# Changing a minibinder against a PilZ domain-containing protein

The target is a bacterial PilZ domain-containing protein.

Target sequence: MEEKTPIKIYLTGAGGNVFVCSRCGLRKELDAKRIELARKGARIRCKCGEVYQLELRRCYRKEARLPARYKVEGKALAGDVLIEDISMSGVSFRLISEPKFKAGDILKLAFCLDDPKKTEIKLEAEVRHIAGNKVGAEFTDLYYHHKDLGFYLMP

Starting binder: NIEIIIKIIQTIKRIRRLRRQLRRYRRERRRLGRLEEPSGREIMEYYLVSVQIELAERRIREYEERLKKLIKKLQ

Folding the sequences together gives this model.
């Protein structure tokens, strides 16, 4: 078997997706029919012969073990947590014990990625759920200016 | 109720911030999409910013629904 592994291209579920061939630069806007085929794992062949595997992803997620510090906005409450899961839209983390904050509280989080540069990330998240010492939070402000998180999360 | 009014103001401020950020991101996606010979990094940036636009639009809708519910509680 001498079959070439297709190059993966990740699409959003929203309209306006544009395919750009990495080999020849051809641009083609993908309509809803092609996006639905991508959900089923369809392949695209460019005129230049390069074959692509379409992947439909809404949100990249990555398992992590990232020490982080939090501060609760508007309260004199701070502490350390361990981030166990991070995505473009939120984080999951755990504390040593049950948190003293509650769902709806806004946290300022600071941590370093475990990339080679040890990139520093500071972001704001709203607590969405608490289960014992485990917490899920969603970013209140999408992380537009830190491309490093986006690249860190890409496969 | 003062607490409800504070939440309304906070929600409005977050919506305004997200809309400003969304405008910047849409502008950047247009710039990246016009490139004649984008690098591999620029192609990846185009897909990354597209995901972040979708997330921002979804979050704005969530905050707008939250705002409507808060305003009803004042009535």
């Amino acid at each position: 078997m001498e079959e070439k592994t297709p190059i993966k291209i990740y699409l959003t579920g929203a309209g306006g997706n544009v395919f750009v061939c990495s080999r020849c630069g051809l641009r083609k806007e993908l309509d809803a029919k092609r996006i639905e085929l991508a959900r089923k794992g369809a392949r695209i062949r460019c005129k230049c012969g390069e074959v692509y595997q379409l992947e439909l992803r809404r949100c990249y997620r990555k398992e992590a073990r990232l020490p982080a510090r939090y501060k609760v906005e508007g309260k004199a409450l701070a502490g350390d947590v361990l981030i166990e899961d991070i995505s473009m839209s939120g984080v999951s983390f755990r504390l040593i014990s049950e948190p003293k904050f509650k769902a709806g509280d806004i946290l300022k989080l600071a941590f370093c990625l475990d990339d080679p540069k040890k990139t520093e990330i500071k972001l704001e998240a709203e607590v969405r759920h608490i289960a014992g010492n485990k917490v899920g939070a969603e970013f209140t402000d999408l992380y537009y200016h830190h491309k490093d998180l986006g690249f860190y999360l890409m496969p | 109720n003062i607490e409800i009014i504070i939440k309304i103001i906070q929600t409005i401020k977050r919506i305004r911030r997200l809309r400003r950020q969304l405008r910047r991101y849409r502008r950047e996606r247009r710039r990246l999409g016009r490139l004649e010979e984008p690098s591999g990094r620029e192609i990846m940036e185009y897909y990354l910013v597209s995901v972040q636009i979708e997330l921002a639009e979804r979050r704005i809708r969530e905050y707008e629904e939250r705002l409507k519910k808060l305003i009803k509680k004042l009535q």

All structures and outcomes here are computed rather than measured, so read every effect on binding as a prediction.

## Round 1

How does the starting binder fare with R17H, L32F and E62R?

Prediction: It ranks worse, and the start remains the running best. Binder R17, on helix 1, had salt bridges to target E124 and D141, which a shorter, mostly neutral histidine is unlikely to keep. Binder L32 had no steady partner, and E62 sat near the like-charged target E138. The variant cannot be placed reliably, so the cause is uncertain.

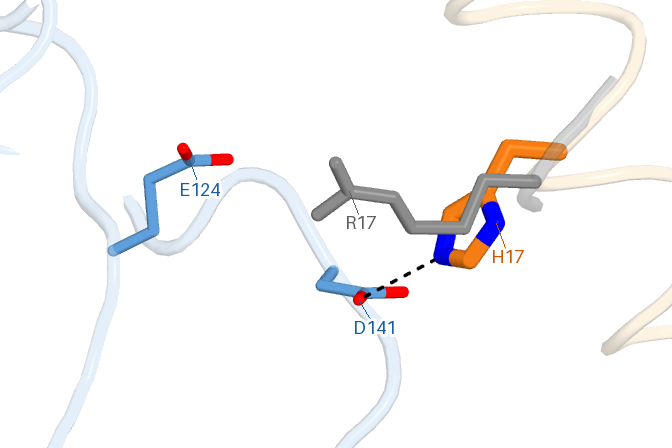
R17H beside target E124 and D141, with the old side chain gray, the new one orange and target residues blue. The close-ups each come from a single predicted structure, whose polar contacts are dashed; only those that persist from model to model count as bonds in the text.

## Round 2

What do Y63H and R66W do on helix 2?

Prediction: This design ranks worse, again with no dependable pose. Binder Y63 only grazed the target, while R66 paired with target E126, despite lying near target R128. Tryptophan cannot form that salt bridge, which may contribute.

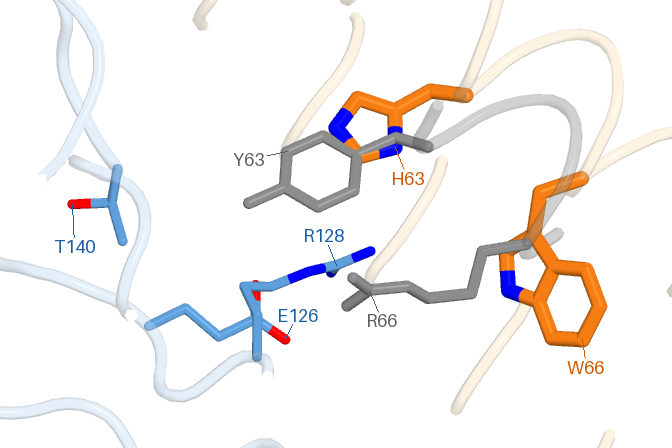
R66W and Y63H with target E126, R128 and T140.

## Round 3

What follows from a new leucine on each helix, Y25L and Q52L?

Prediction: The pair ranks better and is carried forward. Binder L25 rests against target Y143, which the tyrosine hardly reached. Binder L52 keeps glutamine's contact with target M88 and adds L142 and H146. Leucine plausibly suits this largely nonpolar patch, though neither change is tested alone.

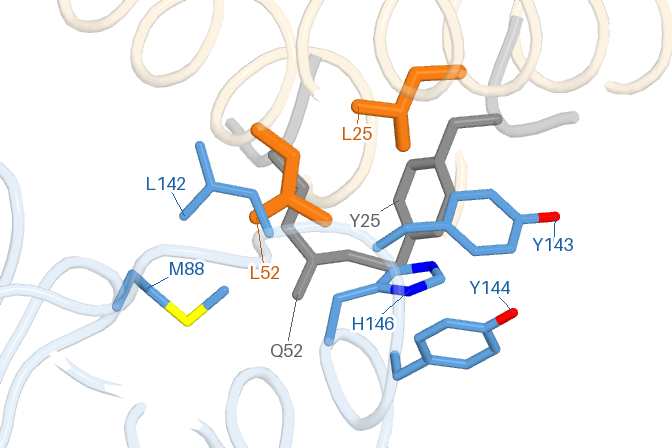
Q52L and Y25L among target M88, L142, Y143 and H146.

## Round 4

Do I43L and Y63L, on helix 2, alter the ranking?

Prediction: They leave it about level and are not kept. Binder position 43 has no lasting contact either way. L63 gives up tyrosine's hydrogen bond to target E126, which seems dispensable here.

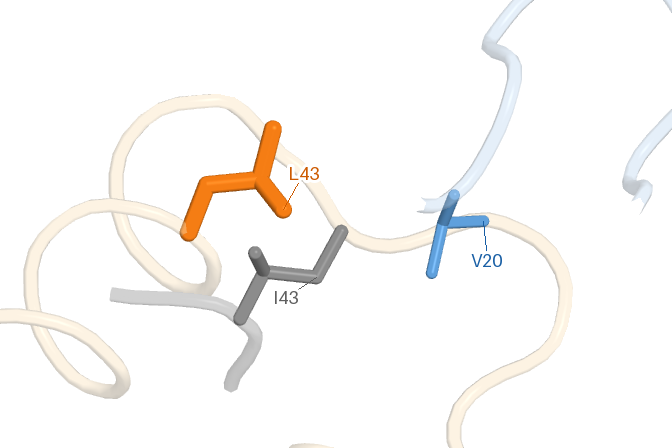
I43L near target V20.

## Round 5

What happens with R59N on helix 2?

Prediction: It ranks about the same, so R59 stays. Asparagine retains the hydrogen bond to the backbone of target F139 but loses the salt bridge to target E138. Binder R58 picks up that bridge, perhaps compensating.

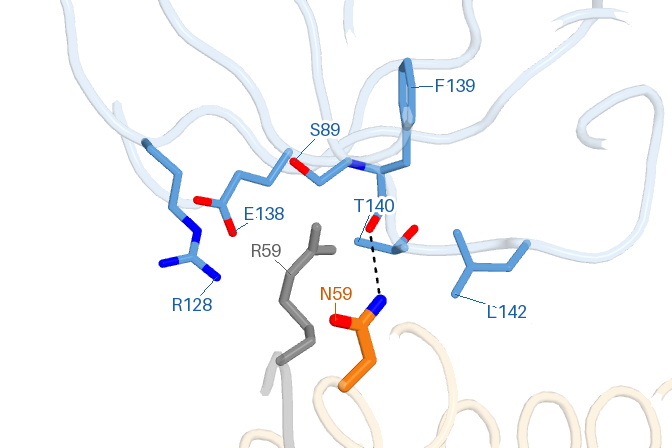
R59N with target S89, E138 and F139.

## Round 6

How do L35K in the loop and Y46E, Y47T and L55K on helix 2 fare?

Prediction: Together they rank worse. The pose shifts, and binder position 46 loses target G16. T47 meets target L56 in place of T12, R57 and M154, while K55 keeps target S89 but loses C59 and M88. Reduced nonpolar packing is a likely cost.

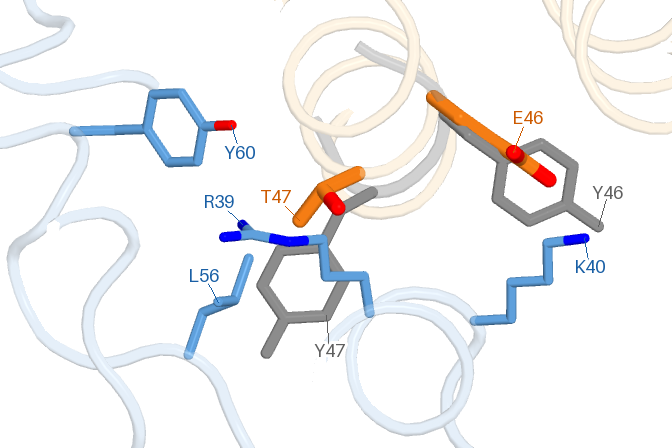
Y47T and Y46E with target R39, L56 and Y60, the old binder laid onto the new pose.

## Round 7

What does shortening a helix 1 amide, Q21N, do?

Prediction: The design ranks better and becomes the running best. Binder N21 keeps the hydrogen bond to target D141 and the packing against Y143, although glutamine's other contacts disappear. The shorter amide may be easier to hold in place, but the contacts alone do not explain the gain.

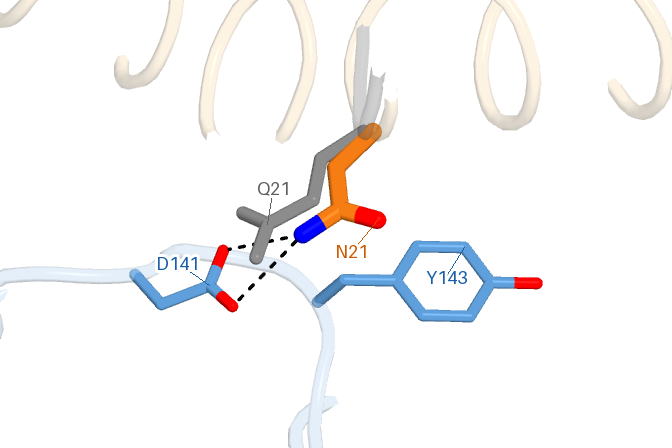
Q21N with target D141 and Y143, the old binder overlaid on the new pose.

## Round 8

Where do R41P, Y46Q and Y47S, on helix 2, leave the design?

Prediction: It ranks worse. Proline scarcely reaches target F151, where arginine had packed, and may disturb the helix. Binder position 47 trades packing against target M154 for a hydrogen bond to Y60. In the shifted pose, binder L48 and L55 also lose target F151 and M88, respectively.

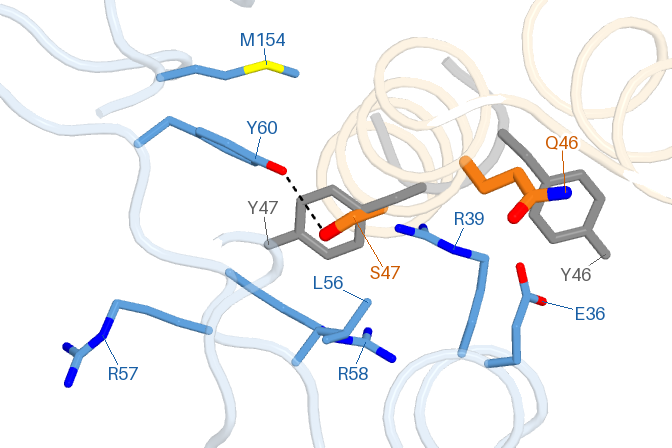
Y47S and Y46Q near target R39, Y60 and M154.

## Round 9

What comes of making helix 2 more polar with M44N and Y47R?

Prediction: The ranking holds roughly steady, and neither is kept. Binder N44 retains target M154 but loses F151, and position 47 moves from target M154 to V18. A new salt bridge between binder E45 and target K147 may offset the lost packing.

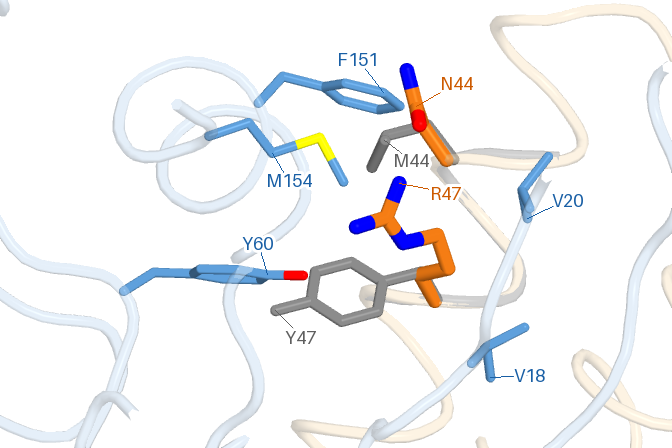
Y47R and M44N with target V18, F151 and M154, the old binder overlaid on the new pose.

## Round 10

What about R29G on helix 1 with L48Q, S50F and L52F on helix 2?

Prediction: This set ranks far worse. Binder L48 lay against target G150, F151 and M154, whereas polar Q48 finds no steady partner. As the pose shifts, bulkier F52 keeps target M88 but exchanges L142 and H146 for Y144. Binder positions 29 and 50 make little or no contact, so the lost leucines are the likelier cause.

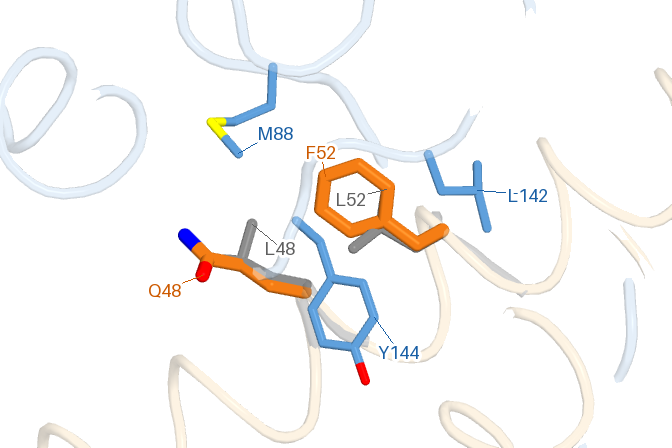
L52F and L48Q with target M88, L142 and Y144, the old binder overlaid on the new pose.

## Round 11

How do R14I and R17N on helix 1 combine with V51I and E62N on helix 2?

Prediction: The combination ranks better, and all four are carried forward. The arginines' salt bridges go, but in a shifted pose binder I14 packs against target T140, N17 hydrogen-bonds to its backbone, and L18 reaches target L142. Binder I51 makes only glancing contact, while N62 removes a negative charge near target E138. The credit cannot be divided.

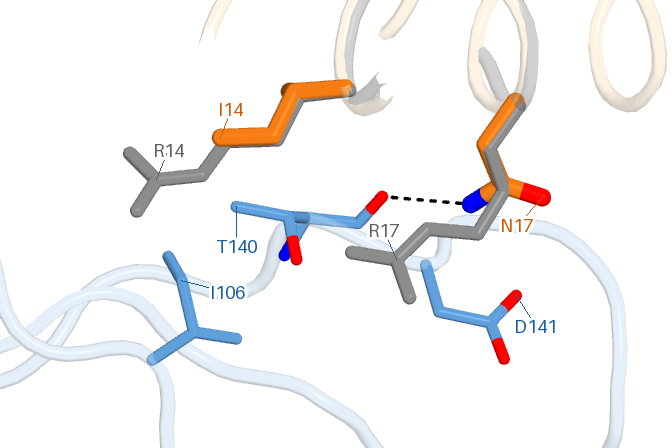
R17N and R14I with target I106, T140 and D141, the old binder overlaid on the new pose.

## Round 12

What results from Q10Y on helix 1 with R41I, Y46N and V49W on helix 2?

Prediction: The design ranks about the same and is set aside. Binder W49 gains packing against target K147, but positions 10, 41 and 46 lose their packing with target I106, F151 and V18, respectively. Gains and losses may cancel.

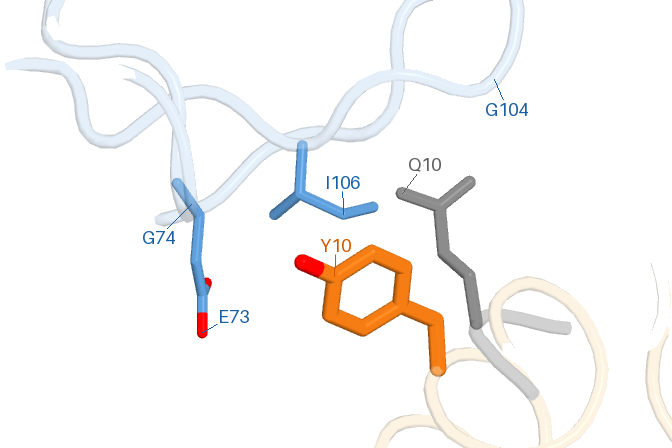
Q10Y near target E73, G74 and I106.

## Round 13

Do E54R and R66M, on helix 2, move the ranking?

Prediction: It stays about level, and the running best stands. Binder R54 forms a salt bridge with target E29. M66 gives up the bridge to target E126, but binder K7 takes it over, possibly covering the loss.

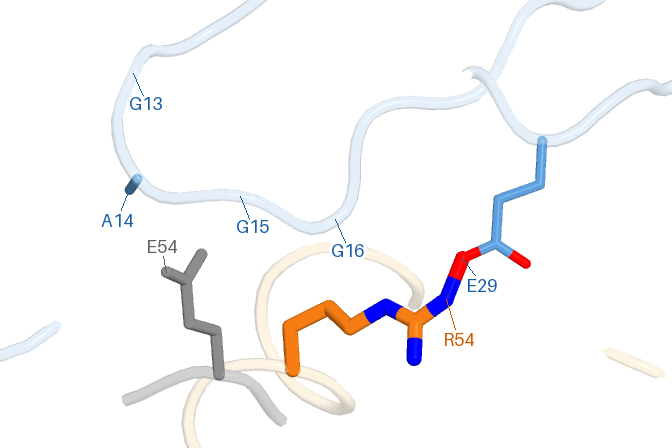
E54R with target A14, G15 and E29.

## Round 14

What is the effect of N17H on helix 1 with A56L on helix 2?

Prediction: The pair ranks far worse. Histidine loses the hydrogen bond to the backbone of target T140, and binder L56 finds no steady contact. Binder L18 and N21 both let go of target L142, suggesting that one or both larger side chains unsettle this patch.

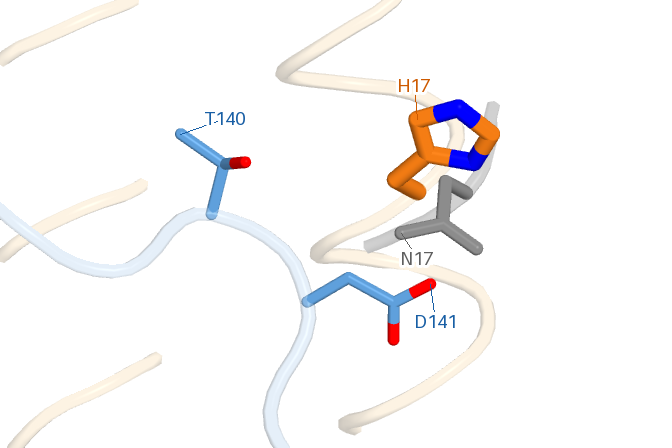
N17H beside target T140 and D141.

## Round 15

How does P38V in the loop fare alongside E45R, L48Q and L55Q on helix 2?

Prediction: The variant ranks far worse and has no reliable pose. Binder P38 was marginal, but E45 and L48 packed against target F151, and L55 against target S89 and L142. Turning both leucines polar probably spoils the nonpolar face.

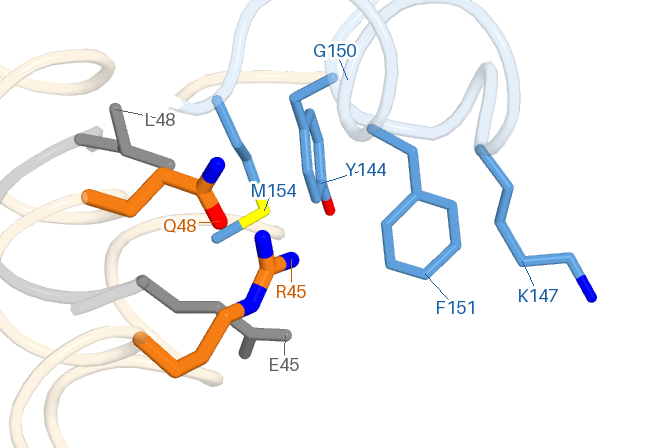
L48Q and E45R with target K147, G150, F151 and M154.

## Round 16

What does R29Y do on helix 1?

Prediction: It ranks about the same and is not kept. Arginine only brushed target G16 and tyrosine finds no steady partner, as expected of a peripheral position.

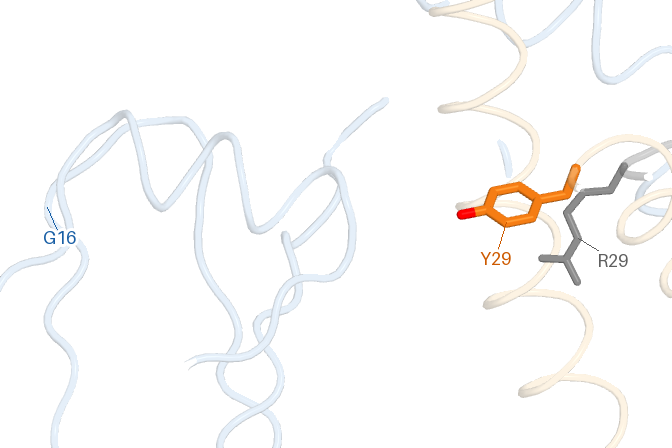
R29Y near target G16.

## Round 17

What follows from N17R and R24N on helix 1 with I51A on helix 2?

Prediction: The trio ranks better and becomes the running best. In a shifted pose, binder R17 forms a salt bridge with target E124, hydrogen-bonds to T140 and packs against D141, so a long, positive side chain seems to suit this acidic patch. Binder N21 regains its bond to target D141. N24 keeps target Y143 but loses the hydrogen bond to Y144, and position 51 remains marginal.

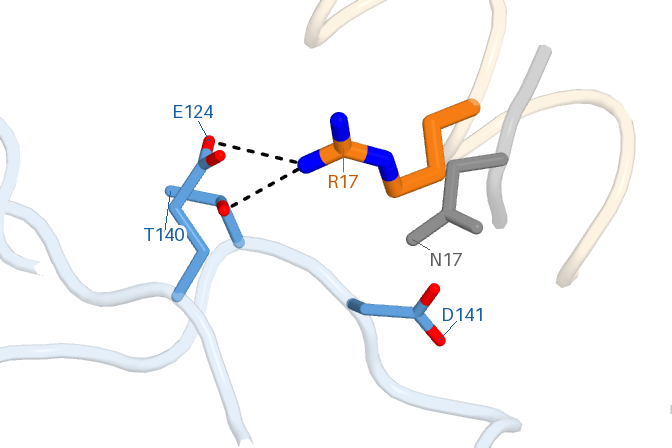
N17R with target E124, T140 and D141.

## Round 18

What if N24R alone returns arginine to that helix 1 position?

Prediction: The reversal ranks worse, so N24 stays. This isolates a preference for asparagine in this design. The pose shifts, but both side chains pack against target Y143, leaving the difference unexplained by contacts.

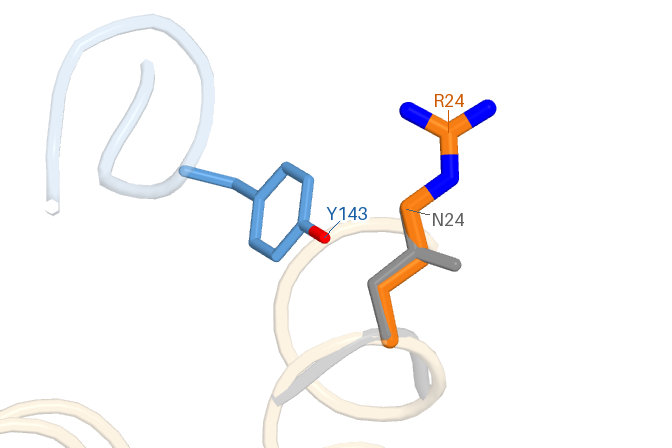
N24R beside target Y143, the old binder overlaid on the new pose.

## What this target wants from a binder

The overall best comes from round 17. It ranks far better than the start, has a confidently predicted interface, and carries R14I, Q21N, R24N, Y25L, V51A, Q52L and E62N.

Final binder: NIEIIIKIIQTIKIIRRLRRNLRNLRRERRRLGRLEEPSGREIMEYYLVSALIELAERRIRNYEERLKKLIKKLQ

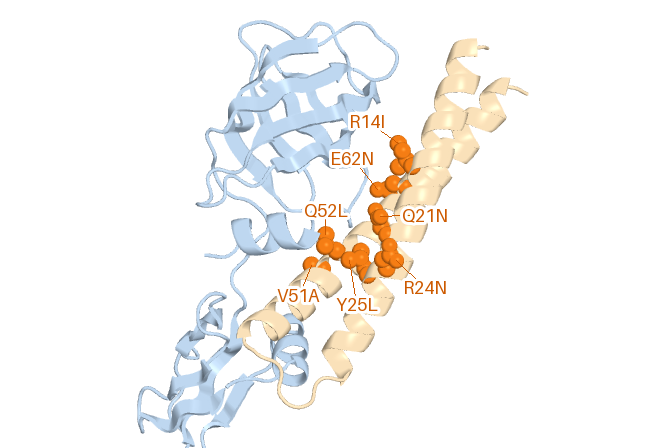
The final complex, target pale blue and binder pale orange, with side chains that differ from the start as orange spheres.

On binder helix 1, the predictions favor arginine at 17 facing target E124, T140 and D141, with short amides at 21 and 24 beside target Y143. Aliphatic side chains at binder 14, 18 and 25 cover target T140, L142 and Y143. Of these preferences, only the asparagines are isolated by single changes.

On helix 2, they favor leucines at binder 48, 52 and 55 against target M88, S89, L142, H146 and G150. Binder R59 pairs with target E138, and Y63 and R66 with target E126, though each is replaced in some variant at little cost.

The predictions disfavor histidine at binder 17, polar side chains at 48 and 55, and small polar residues at 47 combined with loss of Y46. Each warning comes from grouped changes, so it marks a recurring pattern without proving a cause.